Engineer: A lone tryptophan stands out in the mostly helical site on our target, an HTH hxlR-type domain-containing protein from the Patescibacteria group.

The target sequence is: MELKAGKHGCPIREVAELLSDTWTILIMRSLTEGPKRFCELDGWLGNISTRTLTLKLQVLIEKGLIEKRDDRLYEATEKGRGLKIIEKAMVKYSERYLIN

The starting nanobody is: EVQLVESGGGLVQPGGSLRLSCAASGFDFDMYSMSWVRQAPGKGLEWIGRIFTMGKTFYNPSLKSLVTISRDNSKNTLYLQMNSLRAEDTATYYCARHGKFAGYGDGGDLDALAYWGQGTTVTVSS

How do they fit together?

Analyst: Every structure and outcome here is a computed prediction, with nothing measured in a lab. Numbering runs sequentially along each chain, not by an antibody scheme. The binder's CDR1 loop sets aspartates against the target's Lys84 and Lys88, and CDR2 gathers around target Glu95. CDR3 reaches that tryptophan, Trp44, along with target Arg29, Glu33 and Ile99. Each round is compared with the parent, the best design so far.

Engineer: What happens with F101T, in CDR3?

Analyst: It is predicted to impair binding. The binder's Phe101 rests against target Leu26, Arg29 and Trp44, and with threonine the complex cannot be placed reliably. A small polar side chain probably suits this largely hydrophobic patch poorly.

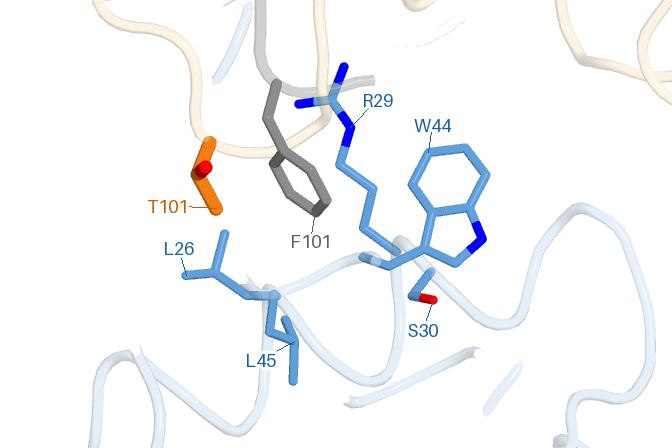
F101T is shown with the old side chain in gray, the new one in orange, and target Leu26, Arg29, Ser30, Trp44 and Leu45 in blue. These views use one predicted model apiece and draw its polar contacts as dashes; the text follows the consensus of the predictions, so the two can differ.

Engineer: And Y104L, in the same loop?

Analyst: The calculation favors it, and it becomes the parent. Binder Tyr104 hydrogen-bonds to target Ser94 and lies against Ser94 and Ile99. Leucine gives up the bond but keeps that packing and adds target Leu98. Elsewhere, binder Phe58 reaches Ile99, while binder Lys100 loses its hydrogen bond to target Thr32. Nonpolar fit seems to matter more here than the hydroxyl.

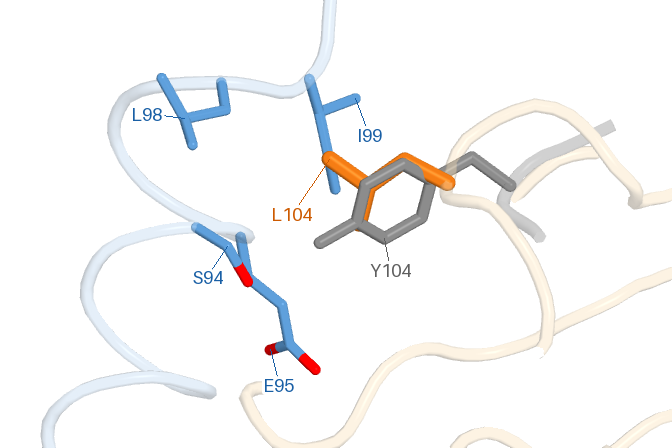
Y104L is shown beside target Ser94, Glu95, Leu98 and Ile99.

Engineer: How does Y32K fare in CDR1?

Analyst: It is disfavored by the calculation. Binder Tyr32 only grazes target Arg29, Thr32 and Glu33, yet lysine leaves no dependable binding arrangement. Such light contacts do not explain the result.

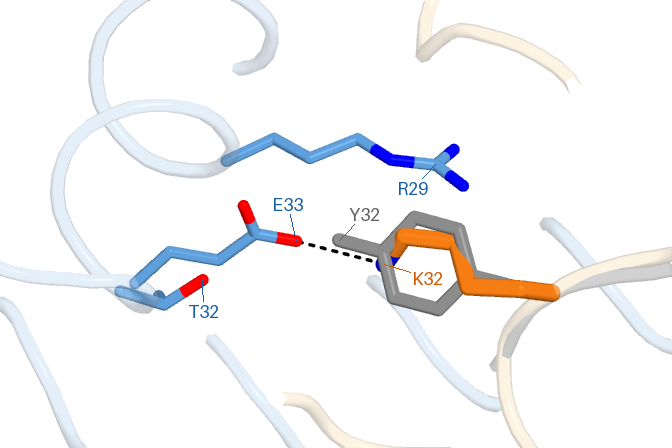
Y32K appears with target Arg29, Thr32 and Glu33.

Engineer: What about its neighbor, M31T?

Analyst: This mutation is predicted to impair binding. Binder Met31 stretches across target Lys84, Glu87 and Lys88, and of these threonine reaches only Lys88. The backbone hydrogen bond to target Arg29 survives, and binder Phe101 picks up target Leu45. Methionine's length probably helps it cover the carbon stems of the charged side chains.

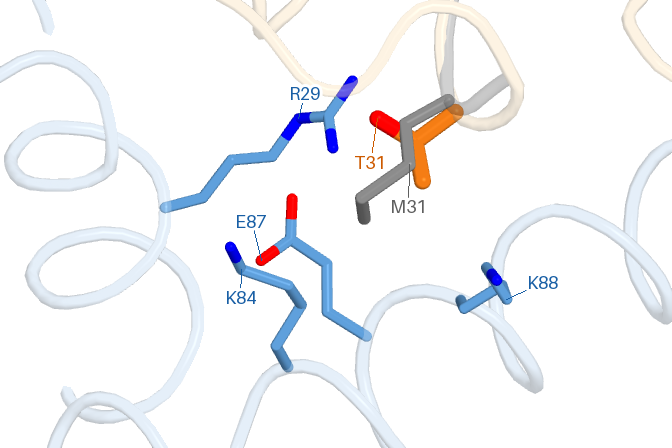
M31T is drawn with target Arg29, Lys84, Glu87 and Lys88.

Engineer: In CDR2, what does M54V do?

Analyst: It is predicted to improve binding and is carried forward. Valine keeps methionine's contact with target Lys92 and its backbone hydrogen bond to target Glu95, and now also packs against Glu95. In CDR1, binder Asp30 moves its salt bridge from target Lys88 to Lys92 and adds a backbone hydrogen bond there, while binder Asp28 takes up Lys88. The compact side chain may let both loops settle more snugly.

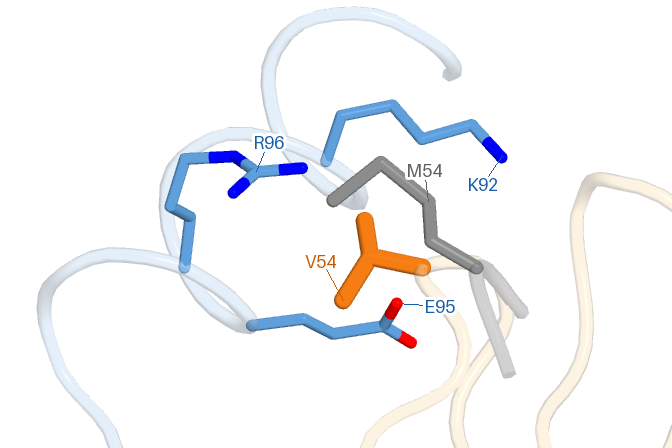
M54V is shown against target Lys92, Glu95 and Arg96.

Engineer: And the charge reversal K56D?

Analyst: The calculation disfavors it. Lys56, in the binder's CDR2, donates hydrogen bonds to the backbone of target Glu95 and Arg96. Aspartate is shorter, cannot donate them, and finds no lasting contact. The new CDR1 pairings disappear too, with binder Asp30 returning to target Lys88.

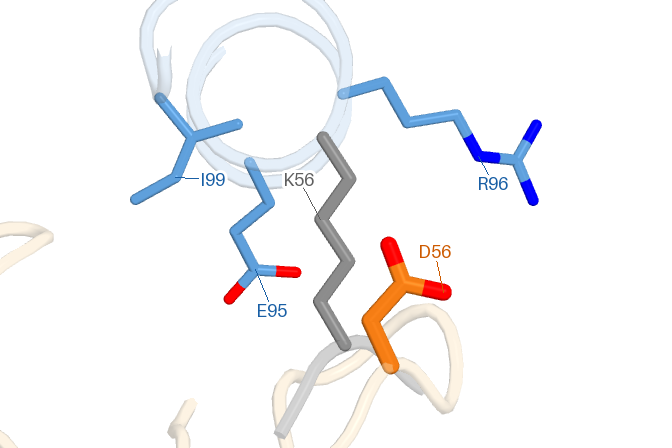
K56D appears beside target Glu95, Arg96 and Ile99.

Engineer: What comes of V54H?

Analyst: It is predicted to impair binding severely. The parent's valine fits against target Lys92 and Glu95, whereas histidine yields no trustworthy pose. Its rigid, polar ring may be hard to accommodate so near the helix.

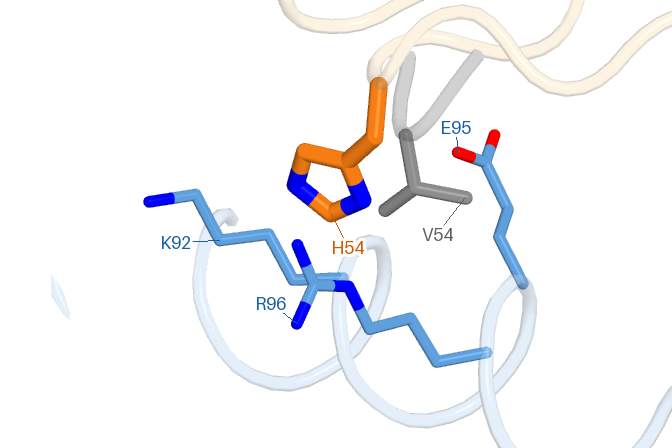
V54H is drawn with target Lys92, Glu95 and Arg96.

Engineer: And V54E at that position?

Analyst: It is disfavored by the calculation, so valine stays. Glutamate still touches target Lys92 and forms a salt bridge with target Arg96, but it loses the backbone bond to target Glu95 and brings a like charge close to it. The CDR1 pairings again revert. The added salt bridge apparently cannot repay those costs.

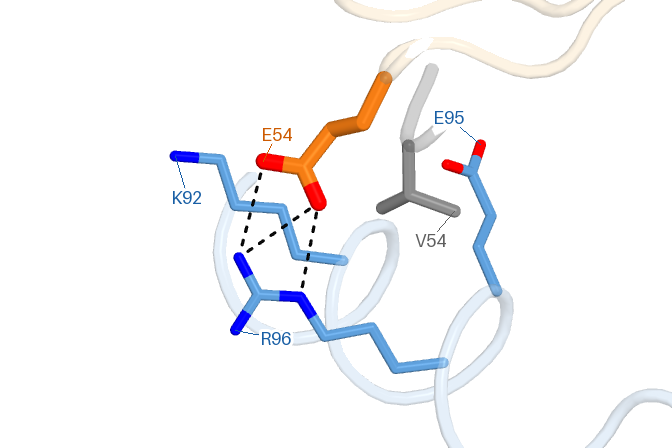
V54E is shown among target Lys92, Glu95 and Arg96.

Engineer: Back in CDR3, how does K100D compare?

Analyst: Predicted binding is about unchanged, and the parent stays. Binder Lys100 forms a salt bridge with target Glu33 and leans on target Arg29, Ser30 and Glu33. Aspartate keeps only the packing and backbone hydrogen bond with Arg29, and puts negative charge near Glu33. That suggests the lysine's salt bridge contributes little overall.

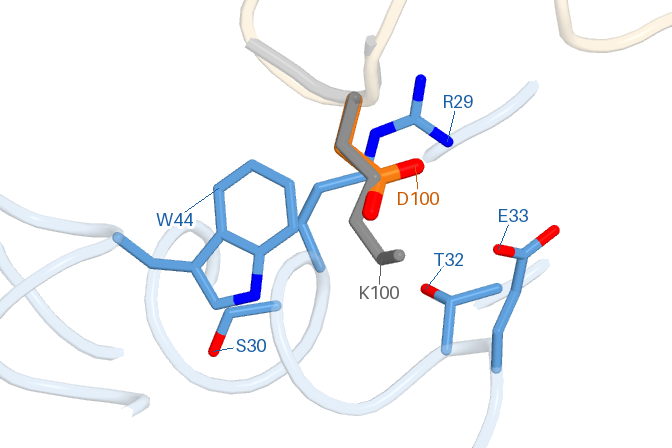
K100D appears with target Arg29, Ser30, Thr32, Glu33 and Trp44.

Engineer: What is the effect of F52L, in CDR2?

Analyst: The mutation is predicted to impair binding. Binder Phe52 spans target Glu95 and Ile99, while leucine touches only Glu95. Being hydrophobic seems insufficient without the ring's reach.

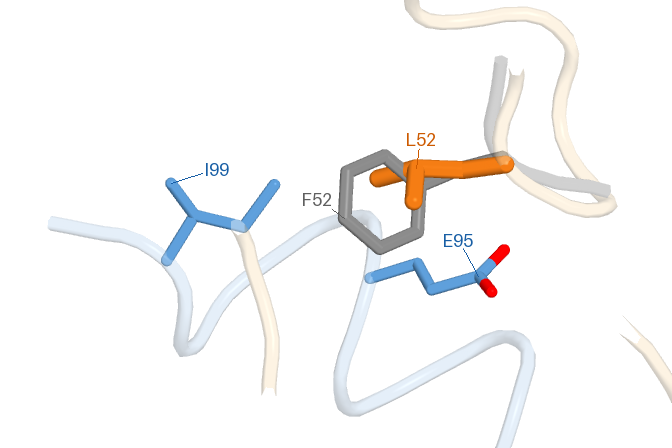
F52L is drawn beside target Glu95 and Ile99.

Engineer: How about L104A?

Analyst: The calculation disfavors it. Binder Leu104 covers target Ser94, Leu98 and Ile99, but alanine retains just Ile99, probably leaving the patch underfilled. Binder Lys56 also loses its bond to the backbone of target Arg96, although binder Phe101 gains target Leu45.

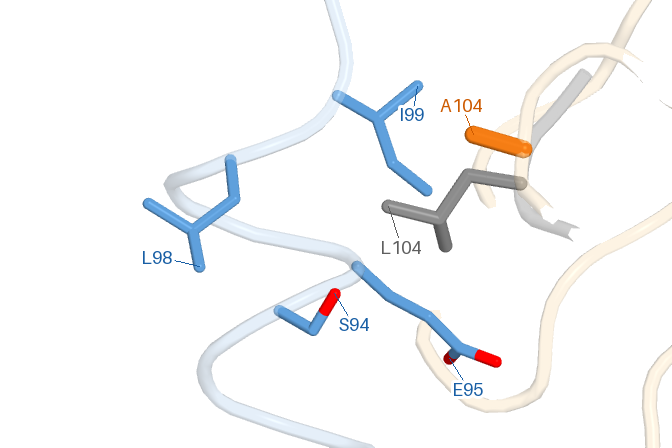
L104A is shown with target Ser94, Glu95, Leu98 and Ile99.

Engineer: What does the round with K100P give?

Analyst: It is favored by the calculation and becomes the parent. Proline gives up the lysine's contacts with target Ser30 and Glu33, salt bridge included, but keeps the packing and backbone bond with target Arg29 and now meets target Trp44. Next door, binder Phe101 adds target Leu45. The gain may come from this nonpolar packing, perhaps helped by a stiffer loop.

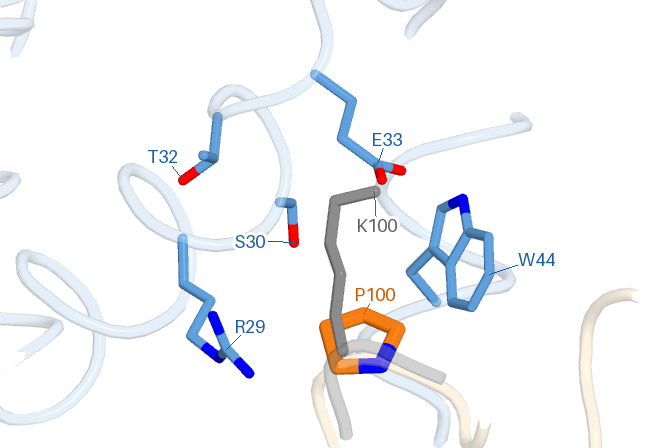
K100P is drawn among target Arg29, Ser30, Thr32, Glu33 and Trp44.

Engineer: And R97Q, at the base of CDR3?

Analyst: It makes little difference to predicted binding and is not kept. Binder Arg97 has a salt bridge to target Glu33, while glutamine makes no persistent contact. Binder Pro100 loses its backbone bond to target Arg29, but binder Tyr32 gains a hydrogen bond to that arginine, and binder Met31 settles against it and target Thr32. These shifts may offset one another.

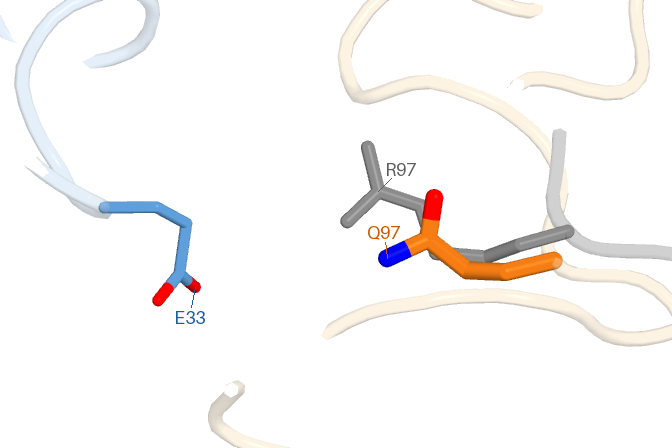
R97Q appears beside target Glu33.

Engineer: Where does F101V land?

Analyst: About level with the parent in the calculation, so phenylalanine remains. Valine holds target Leu26 and Leu45 but lets go of Arg29 and Trp44. Binder Tyr32 and Pro100 gain contact with target Arg29 and Ser30 respectively, and binder Thr53 stops packing against target Lys92. Since the similarly sized threonine is disfavored, nonpolar character may count for more than a ring, though those mutations have different parents.

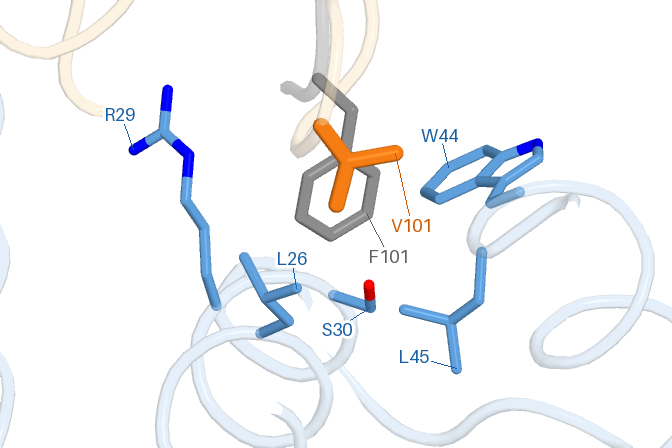
F101V is shown with target Leu26, Arg29, Ser30, Trp44 and Leu45.

Engineer: What happens with L104K?

Analyst: It is predicted to impair binding. The parent's leucine touches target Ser94, Glu95, Leu98 and Ile99, and lysine keeps only Ile99, forming no salt bridge with Glu95. A flexible, charged chain seems a poor substitute for branched hydrocarbon here.

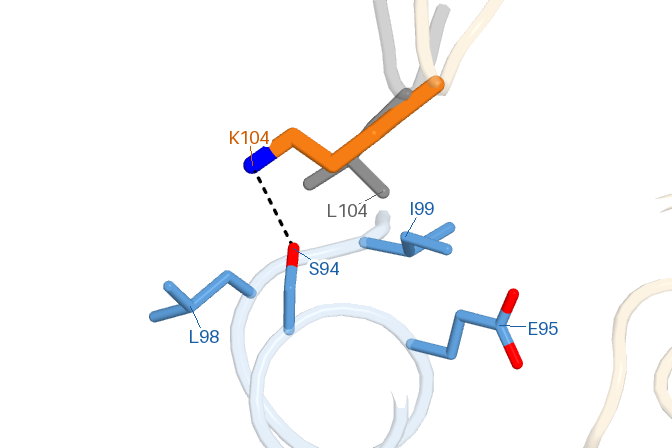
L104K is drawn against target Ser94, Glu95, Leu98 and Ile99.

Engineer: And F52D?

Analyst: The calculation strongly disfavors it. In place of binder Phe52 lying across target Glu95 and Ile99, there is no reliably placed complex. Aspartate removes the broad packing surface and would probably be repelled by Glu95.

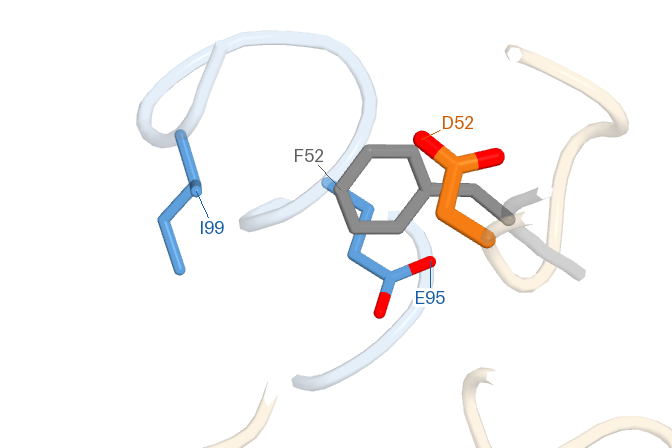
F52D appears with target Glu95 and Ile99.

Engineer: How does P100T compare?

Analyst: Predicted binding hardly moves, and proline is retained. Threonine still rests on target Arg29 but lacks proline's backbone bond to it and the contact with target Trp44, while binder Tyr32 gains packing against Arg29. So neither proline's rigidity nor its touch on the tryptophan looks essential, and the contacts only partly explain this position.

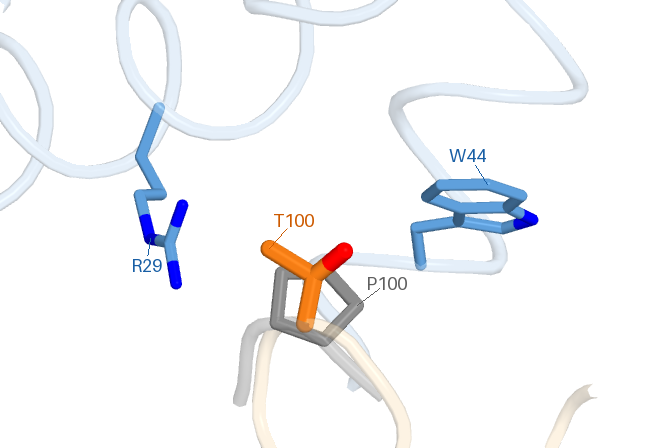
P100T is shown beside target Arg29 and Trp44.

Engineer: What about F52H?

Analyst: It is predicted to impair binding greatly. Histidine keeps the phenylalanine's contact with target Glu95 but misses target Ile99. Binder Asp28 loses its salt bridge to target Lys88, binder Asp30 shifts its own from target Lys92 to Lys88, and binder Thr53 loses its hydrogen bond to Lys92. A smaller, more polar ring apparently unsettles the neighboring contacts as well.

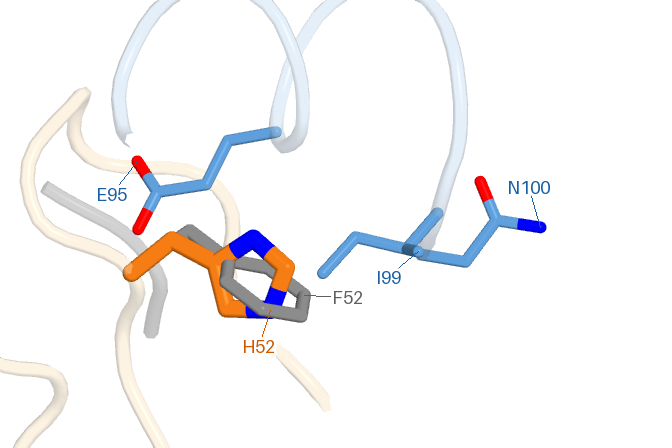
F52H is drawn with target Glu95, Ile99 and Asn100.

Engineer: And T53H, beside it?

Analyst: That is heavily disfavored by the calculation. Binder Thr53 packs against and hydrogen-bonds to target Lys92 and Glu95, and its backbone also bonds to Glu95. With histidine, no convincing pose emerges. The larger ring probably cannot fit this close network.

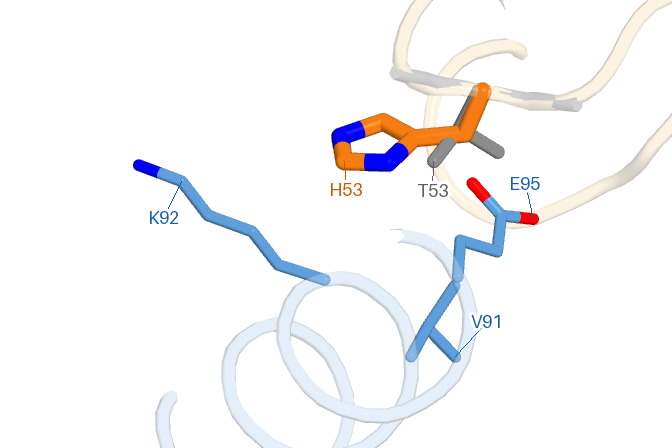
T53H appears among target Val91, Lys92 and Glu95.

Engineer: Which design is best overall?

Analyst: The one carrying M54V+K100P+Y104L. The calculation favors it over the start by a wide margin, though confidence in its predicted interface is only moderate.

Its sequence is: EVQLVESGGGLVQPGGSLRLSCAASGFDFDMYSMSWVRQAPGKGLEWIGRIFTVGKTFYNPSLKSLVTISRDNSKNTLYLQMNSLRAEDTATYYCARHGPFAGLGDGGDLDALAYWGQGTTVTVSS

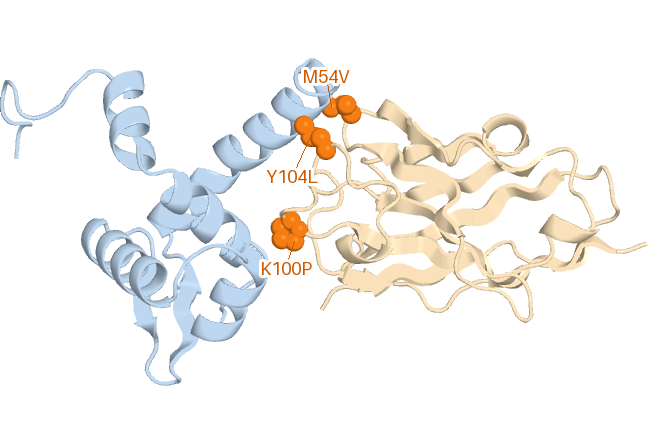
The whole final complex is shown with the target in pale blue, the binder in pale orange, and the side chains changed by M54V+K100P+Y104L as orange spheres.

Engineer: So what does this target want from a binder?

Analyst: The predictions favor a close fit along the target's last helix and tail, from Lys84 to Ile99. In the binder's CDR2, that means phenylalanine at 52 to span target Glu95 and Ile99, a small hydrogen-bonding threonine at 53, a compact nonpolar valine at 54, and lysine at 56 to reach the target backbone. Binder Leu104 covers the adjoining hydrophobic patch. In CDR1, the predictions favor keeping the long Met31 and Tyr32, while Asp28 and Asp30 pair with target lysines, although no mutation tests those aspartates directly.

Near target Trp44 and Glu33 there is more latitude. Binder position 101 accepts phenylalanine or valine, position 100 does about as well with threonine as with proline, and salt bridges to Glu33 appear dispensable.

The predictions argue most strongly against histidine at binder positions 52, 53 or 54 and aspartate at 52. They also disfavor leucine at 52, acidic residues at 54 or 56, threonine at 31 or 101, lysine at 32, and a tiny or positively charged side chain at 104.